The target, a DinB superfamily protein from Chitinophagaceae, had this sequence: MPGSLKNWQENNLYLNGMIAQTPWIERTFNFDFPLGLFPVIFSRLEGSIFRLHSLLLNADEDLCSINDKGWSVKEHTGHLSDLEGLWKKRLEDFMSNKAILTPADINNPGTKEARHNEKTLEQLLSQFTLKRQGMLESVYNADTALLSRTSVHPRLNIPMRFIDALYFVAEHDDHHISAISTLLRKPVG

The starting design, a 65-residue minibinder, had this one: GPRTILDMLELVAEGRVEELSRPEKIRAIFALDDPDEAMEQMRQRAAQGHPEELERAERIMKRLA

Predicted starting complex, target first:
Amino acid sequence: MPGSLKNWQENNLYLNGMIAQTPWIERTFNFDFPLGLFPVIFSRLEGSIFRLHSLLLNADEDLCSINDKGWSVKEHTGHLSDLEGLWKKRLEDFMSNKAILTPADINNPGTKEARHNEKTLEQLLSQFTLKRQGMLESVYNADTALLSRTSVHPRLNIPMRFIDALYFVAEHDDHHISAISTLLRKPVG
Amino acid sequence: GPRTILDMLELVAEGRVEELSRPEKIRAIFALDDPDEAMEQMRQRAAQGHPEELERAERIMKRLA
């Protein structure tokens, strides 16, 4: 028997008030958390697959392509998949004990130029799922000593632990999944 | 006043990263590791009446490339 689940109808209306999501470029992190946070981080990384599946399962393909006021649902989903390549290279850097992490490629085409709106939700979800499952397998099988291994951020010259890189991905997932959830809520009216 | 994200990124592009505090460096990670999201947010700001921020962001990102 399906449970009684509330249907949240209004974008950004929480706690009897409007709460806008903090822009990604205004965020900051605490990179001093203990290694014991790893199981929580791993659970979040795995959970991104299930949250996306649940959000997209019955979503309207045409509504998910609307991008007149920012990225569409399909563009957010495809963006997560596009960044899996960088995350994979950085995990490889840690595993091979590279002194400097692979930099993000600032010259690559943007999310809109990747034409994610021309794909189905099923294609986008499958692409993300496959790439994320590969990451999860690599992390699950890694040596425990790797969690605290550090490498240097290529443009900032600060040390980052392997676990900090995983935490960054989990926060990035949550940011875009929240944006997708907001876009899928019905307008007031 | 406090540095904006574009101020921080400009210092990085100029090779002056040591002038950033650790919290500022951590904040700059978000734009440097996801430049596509950073530029999308600057396009949204331009649409809200801040086109000069987008032009500045484009120049900074070209230098970082």
């Amino acid at each position: 028997m399906p449970g009684s689940l509330k249907n949240w109808q209004e974008n950004n209306l929480y706690l009897n008030g409007m709460i806008a999501q903090t822009p990604w470029i205004e965020r900051t992190f605490n990179f001093d958390f203990p290694l014991g946070l790893f199981p929580v981080i791993f659970s979040r990384l795995e959970g991104s697959i299930f949250r996306l599946h649940s959000l997209l399962l019955n979503a309207d393909e045409d509504l998910c392509s609307i991008n007149d006021k920012g990225w569409s649902v399909k563009e957010h989903t495809g963006h997560l998949s596009d960044l899996e390549g960088l995350w994979k290279k950085r995990l490889e850097d840690f595993m091979s004990n590279k002194a400097i992490l692979t930099p993000a490629d600032i010259n690559n085409p943007g999310t809109k130029e990747a034409r994610h709106n021309e794909k189905t939700l099923e294609q986008l979800l499958s692409q993300f799922t496959l790439k994320r499952q590969g990451m999860l397998e690599s992390v699950y099988n890694a040596d425990t000593a790797l969690l605290s291994r550090t490498s240097v951020h290529p443009r900032l010259n600060i040390p980052m632990r392997f676990i900090d890189a995983l935490y960054f991905v989990a926060e990035h997932d949550d940011h875009h999944i929240s944006a997708i959830s907001t876009l899928l809520r019905k307008p007031v009216g | 006043g406090p540095r904006t994200i574009l101020d921080m990124l400009e210092l990085v592009a100029e090779g002056r990263v040591e002038e950033l505090s650790r919290p500022e460096k951590i904040r700059a990670i978000f734009a440097l590791d996801d430049p596509d999201e950073a530029m999308e947010q600057m396009r949204q700001r331009a649409a809200q009446g801040h086109p000069e921020e987008l032009e500045r962001a484009e120049r900074i990102m070209k230098r970082l490339a």

The site included the target's Pro23 to Asp32 stretch, Trp71, Phe168, several helical histidines, and loops around Ile106 and Leu156. The binder met it mainly through helices 2 and 3. All structures and outcomes here were computed, and none was confirmed by experiment. Each step altered the best design so far, called the template, and was compared with it.

Step 1 made D36E/E40A in helix 3. Both original residues lay against the target's Trp71, and Asp36 also hydrogen-bonded to target Thr111. When the pair was introduced, the predicted complex was far weaker, with no reliable pose. The longer glutamate may have fitted poorly, or alanine may have offered Trp71 too little.

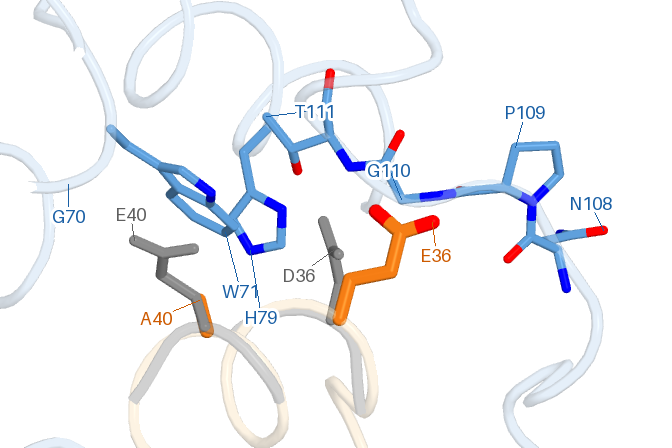
D36E/E40A overlaid on the template's pose near target Trp71 and Thr111, with old side chains gray, new ones orange and target residues blue. Throughout, dashed lines are the polar contacts of just the one model drawn; only those that persist from model to model count as bonds in the text.

Step 2 tried F30Y/E40T. The binder's Phe30 sat among target Trp24, Phe29 and Phe168, while its Glu40 touched Trp71. This pair worsened predicted binding greatly, and the binder could not be placed with confidence. An added hydroxyl might have been awkward among those rings, although threonine could equally have been responsible.

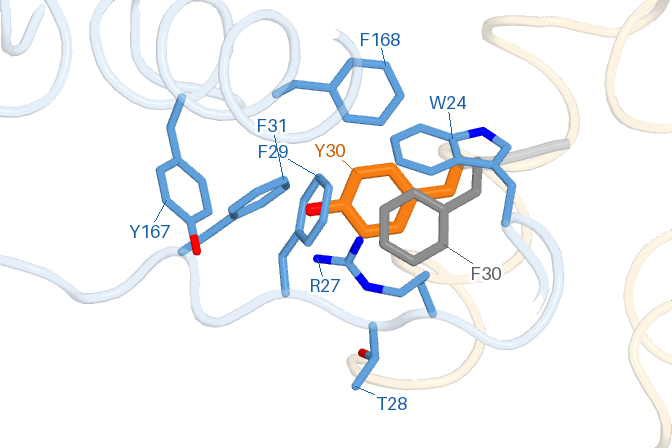
F30Y overlaid on the template's pose beside target Trp24, Phe29 and Phe168.

Step 3 introduced I29F/R45K. The binder's Ile29, in helix 2, nestled against target Phe31, Leu156, Ile158 and Phe168, and its Arg45 formed a salt bridge with target Glu26. In this model, the substitutions appeared to leave the binder far worse at binding. No trustworthy pose emerged, perhaps because phenylalanine crowded that hydrophobic patch.

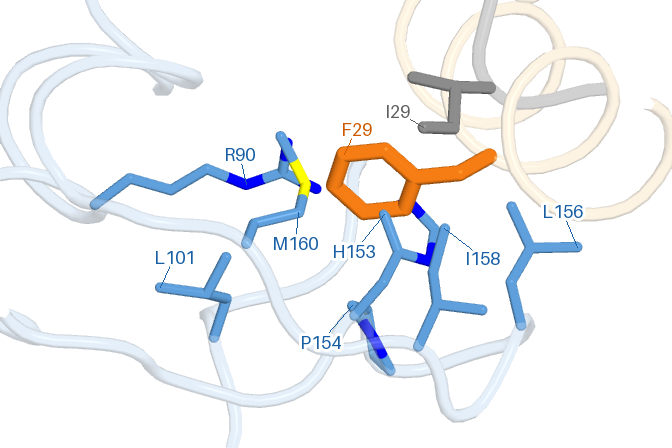
I29F overlaid on the template's pose near target His153, Leu156 and Ile158.

Step 4 made A38F/Q41E in helix 3. The binder's Ala38 only grazed target Ile25, and its Gln41 hydrogen-bonded to the target backbone at Trp24 and Ile25. The variant's predicted binding outperformed the template's, so it became the new template. Glu41 kept those bonds, and Phe38 rested on Ile25, which the binder's Ile5 no longer touched. Better burial of Ile25 plausibly helped, though neither substitution was tested alone.

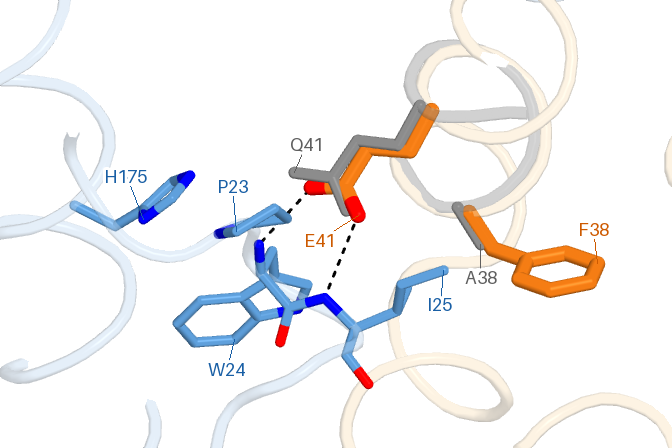
A38F/Q41E beside target Pro23, Trp24 and Ile25.

Step 5 tested R27L/L64H. The binder's Arg27, in helix 2, bonded to the backbone of target Ile25 and touched Thr28, while its Leu64, in helix 4, brushed target Ile106 and Arg155. Put simply, the binder was predicted to stick far less tightly. Leu27 met target Glu26, His64 engaged Ile106 and the Arg155 backbone, and binder Phe30 lost its backbone bond to target Trp24. These shifts did not clearly explain so large a drop.

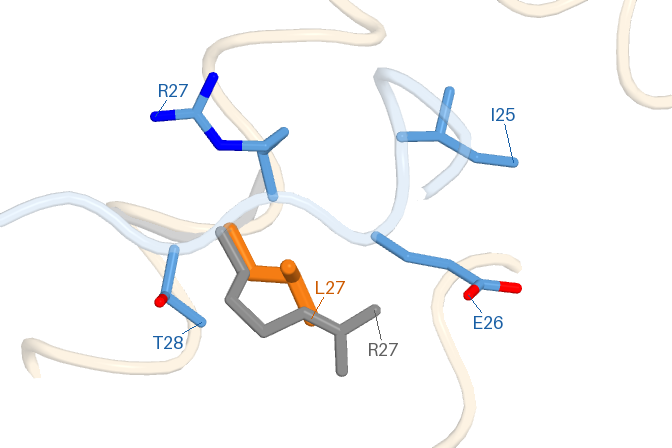
R27L beside target Ile25, Glu26 and Thr28.

Step 6 made F30Y/E37T. The binder's Phe30 occupied its aromatic patch, and its Glu37, in helix 3, touched target Trp24 and Trp71 and hydrogen-bonded to His176. As a result of the pair, predicted affinity fell sharply, leaving no dependable pose. Tyr30 had now appeared in two poor variants, but short, branched threonine might also have failed to reach the tryptophans.

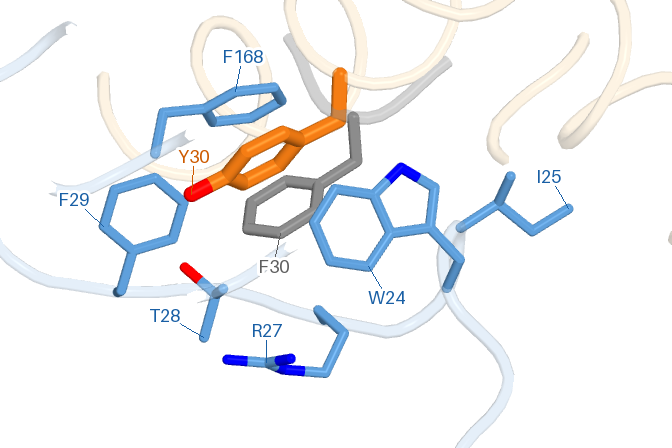
F30Y overlaid on the template's pose near target Trp24, Thr28 and Phe29.

Step 7 tried F30D/D34F. Besides removing that same ring, it replaced the binder's loop residue Asp34, which hydrogen-bonded to target His79 and His172. When these substitutions were introduced, the modelled complex was much weaker. Asp30 retained only target Phe168, while Phe34 traded the histidine bonds for packing with target Leu83, Trp87 and Phe168. Charge had probably been moved from where it had partners to where it had none.

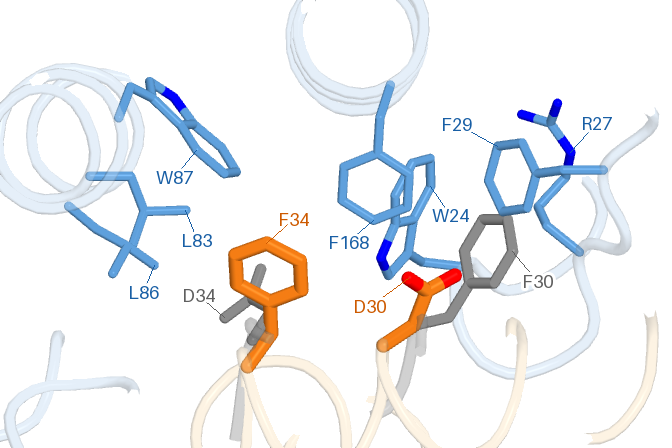
F30D/D34F among target Trp24, Leu83, Trp87 and Phe168.

Step 8 introduced F30A/E37Y, replacing two binder residues that both leaned on target Trp24. This pair improved predicted binding and was carried forward. Ala30 kept the backbone bond to Trp24 and still touched target Phe29, while Tyr37 lay among target Trp24, Trp71, His76, His175 and His176. A ring likely suited this aromatic pocket better than a carboxylate, although alanine's share could not be separated.

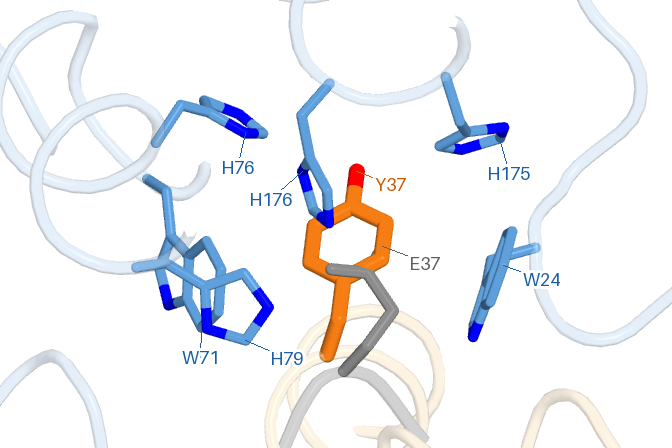
E37Y among target Trp24, Trp71, His76, His175 and His176.

Step 9 tested R27K/Y37E. The binder's Arg27 touched target Thr28, and its Tyr37 filled the aromatic pocket. In this model, the pair appeared to leave binding far poorer, and the pose was uncertain. Since lysine preserved the positive charge, loss of the tyrosine seemed the likelier cause.

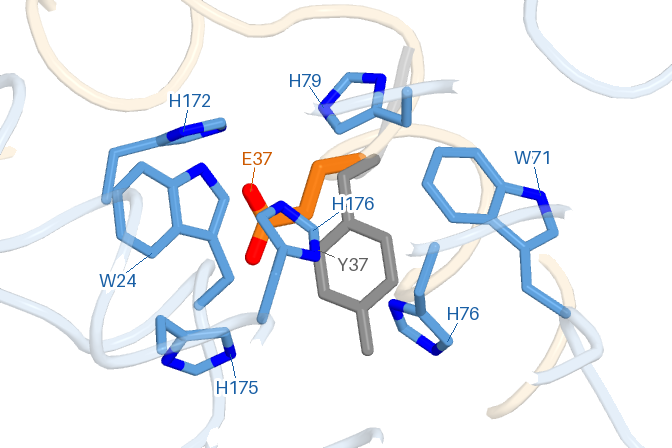
Y37E overlaid on the template's pose among target Trp24, Trp71 and His176.

Step 10 made Y37E/E41Q, restoring two starting residues. The binder's Tyr37 contacted both pocket tryptophans, and its Glu41 held the target backbone at Trp24 and Ile25. The variant's predicted binding fell far below the template's. Neither replacement kept a stable contact. Both had made contacts in the starting design, which suggested that the ring at 37 mattered especially once binder Phe30 was gone.

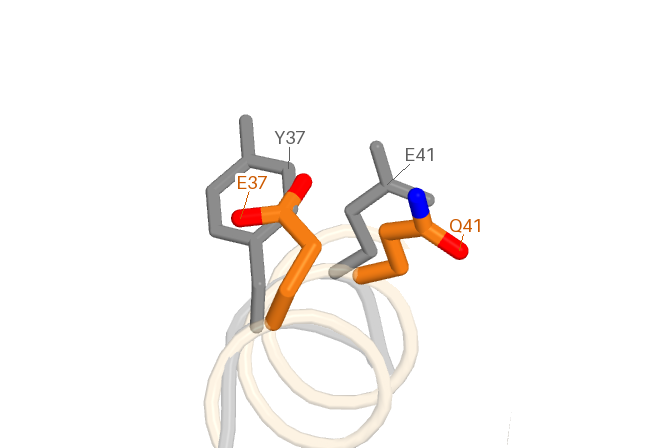
Y37E/E41Q with the old binder overlaid on the new pose, where no target residue was near enough to draw.

Step 11 tried A30F/D33W in helix 2. The binder's Ala30 touched target Trp24 and Phe29, and its Asp33 made a salt bridge with target Arg90 and a hydrogen bond with His153. Put simply, this binder was expected to stick much less tightly. Both new rings reached target Phe168, but the polar links of Asp33 vanished, and binder Ile29 lost target Phe31 and Phe168. The added bulk may have displaced useful packing while leaving Arg90 unpaired.

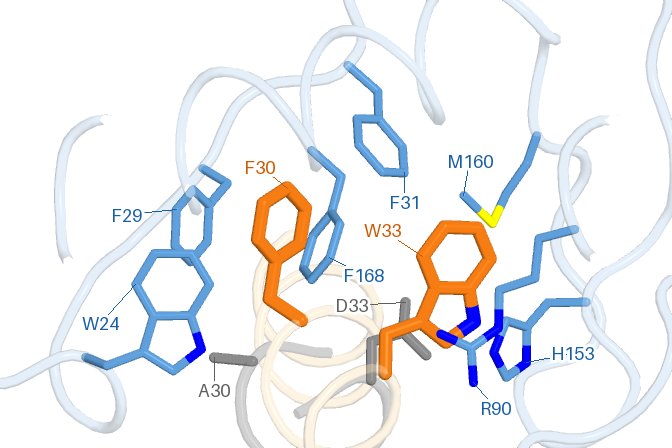
A30F/D33W near target Trp24, Arg90, His153 and Phe168.

Step 12 introduced E18N/A65L. The binder's loop residue Glu18 hydrogen-bonded to target Asn157, and its terminal Ala65 touched target Ile106. After these substitutions, predicted affinity roughly held, and the template was kept. Asn18 had no lasting contact, whereas Leu65 added target Asn107. Either both positions mattered little or the effects cancelled.

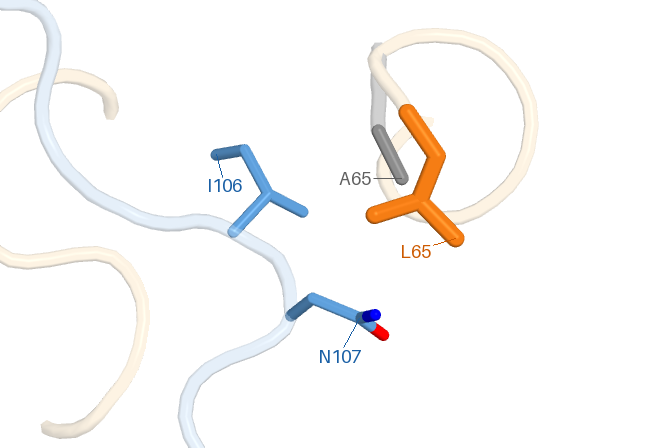
A65L beside target Ile106 and Asn107.

Step 13 made I26L/E41F. The binder's Ile26, in helix 2, lay on target Phe29 and Phe31, and its Glu41 bonded to the target backbone. When the pair was introduced, the predicted complex was about as tight, and the template stayed. Leu26 kept only Phe31, while Phe41 covered target Pro23 and Ile25 without hydrogen bonds. Nonpolar packing could apparently stand in for those bonds.

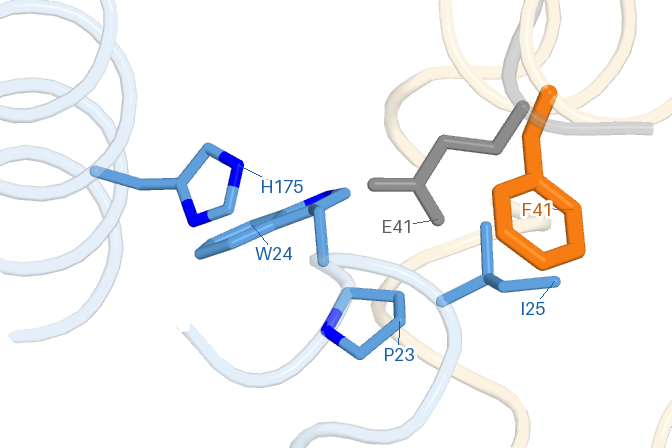
E41F beside target Pro23, Trp24 and Ile25.

Step 14 tested D36N/A65H. The binder's Asp36 touched target Trp71, His79 and Gly110 and bonded to Thr111, while its Ala65 met target Ile106. This pair tended to leave predicted binding alone and was not adopted. Asn36 bonded instead to the backbone of target Pro109, and His65 to target Asn107. That target loop seemed to offer alternative polar partners.

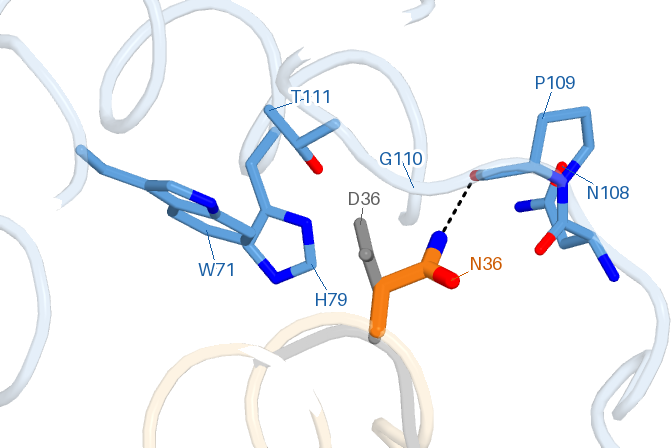
D36N near target Pro109, Gly110 and Thr111.

Step 15 tried K25I/D34E. The binder's Lys25, in helix 2, lay along target Leu156 and Ile158, and its Asp34 bonded to target His79, His172 and His176. In this model, the pair appeared to leave the binder worse at binding. Binder Ile25 kept the lysine's contacts, but Glu34 lost His176 and its packing on target Leu83. The extra methylene probably misplaced the carboxylate among the histidines.

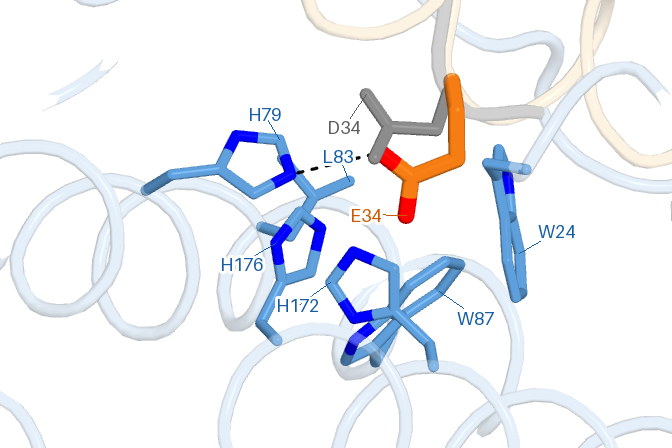
D34E among target His79, Leu83, His172 and His176.

Step 16 made I26Y/Y37H. The binder's Ile26 rested on target Phe29 and Phe31, and its Tyr37 sat in the aromatic pocket. The variant's computed binding underperformed the template's. Tyr26 gained target Asn30 and Ile158, while His37 bonded to target His176 but lost His76 and His175. The smaller ring may have filled the pocket less well.

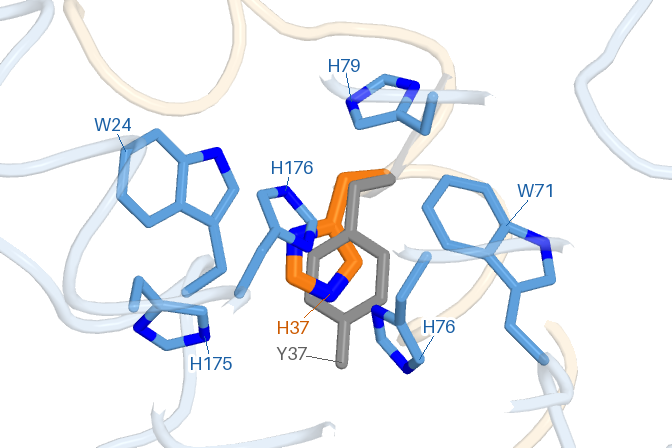
Y37H among target Trp24, Trp71, His76 and His176.

Step 17 introduced I26T/D33R. The binder's Ile26 covered the same phenylalanines, and its Asp33 paired with target Arg90. As a result of these substitutions, predicted affinity dropped steeply, with no credible pose. Repulsion between the arginines was a plausible cause, perhaps compounded by polar threonine on a hydrophobic surface.

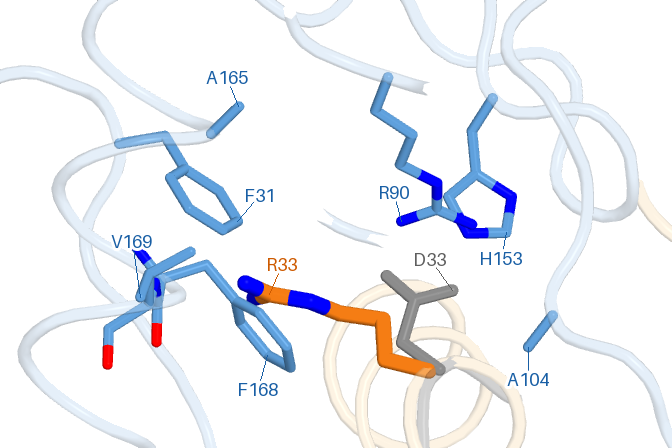
D33R overlaid on the template's pose near target Arg90, His153 and Phe168.

Step 18 tested E18D/P35S. The binder's Glu18 bonded to target Asn157, and its Pro35, opening helix 3, touched target Ala104 and Ile106. Put simply, the binder was predicted to stick about as before, and the template stood. Asp18 lost its partner and Ser35 only skimmed target Asp105 and Ile106, suggesting that the original contacts contributed little.

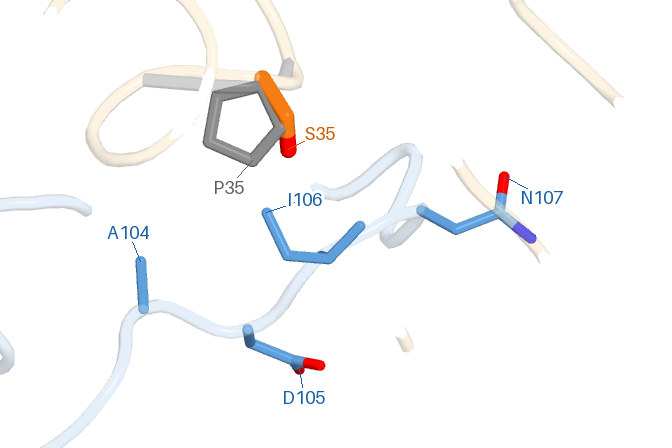
P35S near target Ala104, Asp105 and Ile106.

The best design came from step 8 and carried F30A/E37Y/A38F/Q41E. It had a confidently modelled interface and far better predicted binding than the start. Its sequence was: GPRTILDMLELVAEGRVEELSRPEKIRAIAALDDPDYFMEEMRQRAAQGHPEELERAERIMKRLA

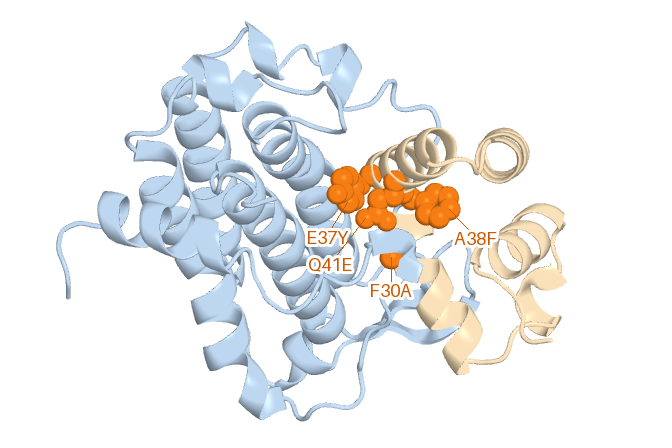
The final complex, with the target pale blue, the binder pale orange and the side chains changed by F30A/E37Y/A38F/Q41E as orange spheres.

Because substitutions always came in pairs, lessons about single positions remained inferences. The predictions favored an interface centered where binder helices 2 and 3 met: tyrosine at 37 in the pocket lined by target Trp24 and Trp71, a short carboxylate at 34 for the target's histidines, and another at 33 for target Arg90. Around this core they favored isoleucine at 29, an aliphatic residue at 26, alanine at 30 when accompanied by Tyr37, and phenylalanine at 38 against target Ile25. Binder position 41 accepted glutamate or phenylalanine, 36 accepted aspartate or asparagine, and 18, 35 and 65 tolerated the changes tried.

The predictions disfavored variants with a smaller side chain at 37, bulk or positive charge at 33, anything larger at 34, phenylalanine at 29, or tyrosine or aspartate at 30. They also gave reason to keep the binder's Arg27 and Glu40, since every variant that replaced either was predicted to bind far worse.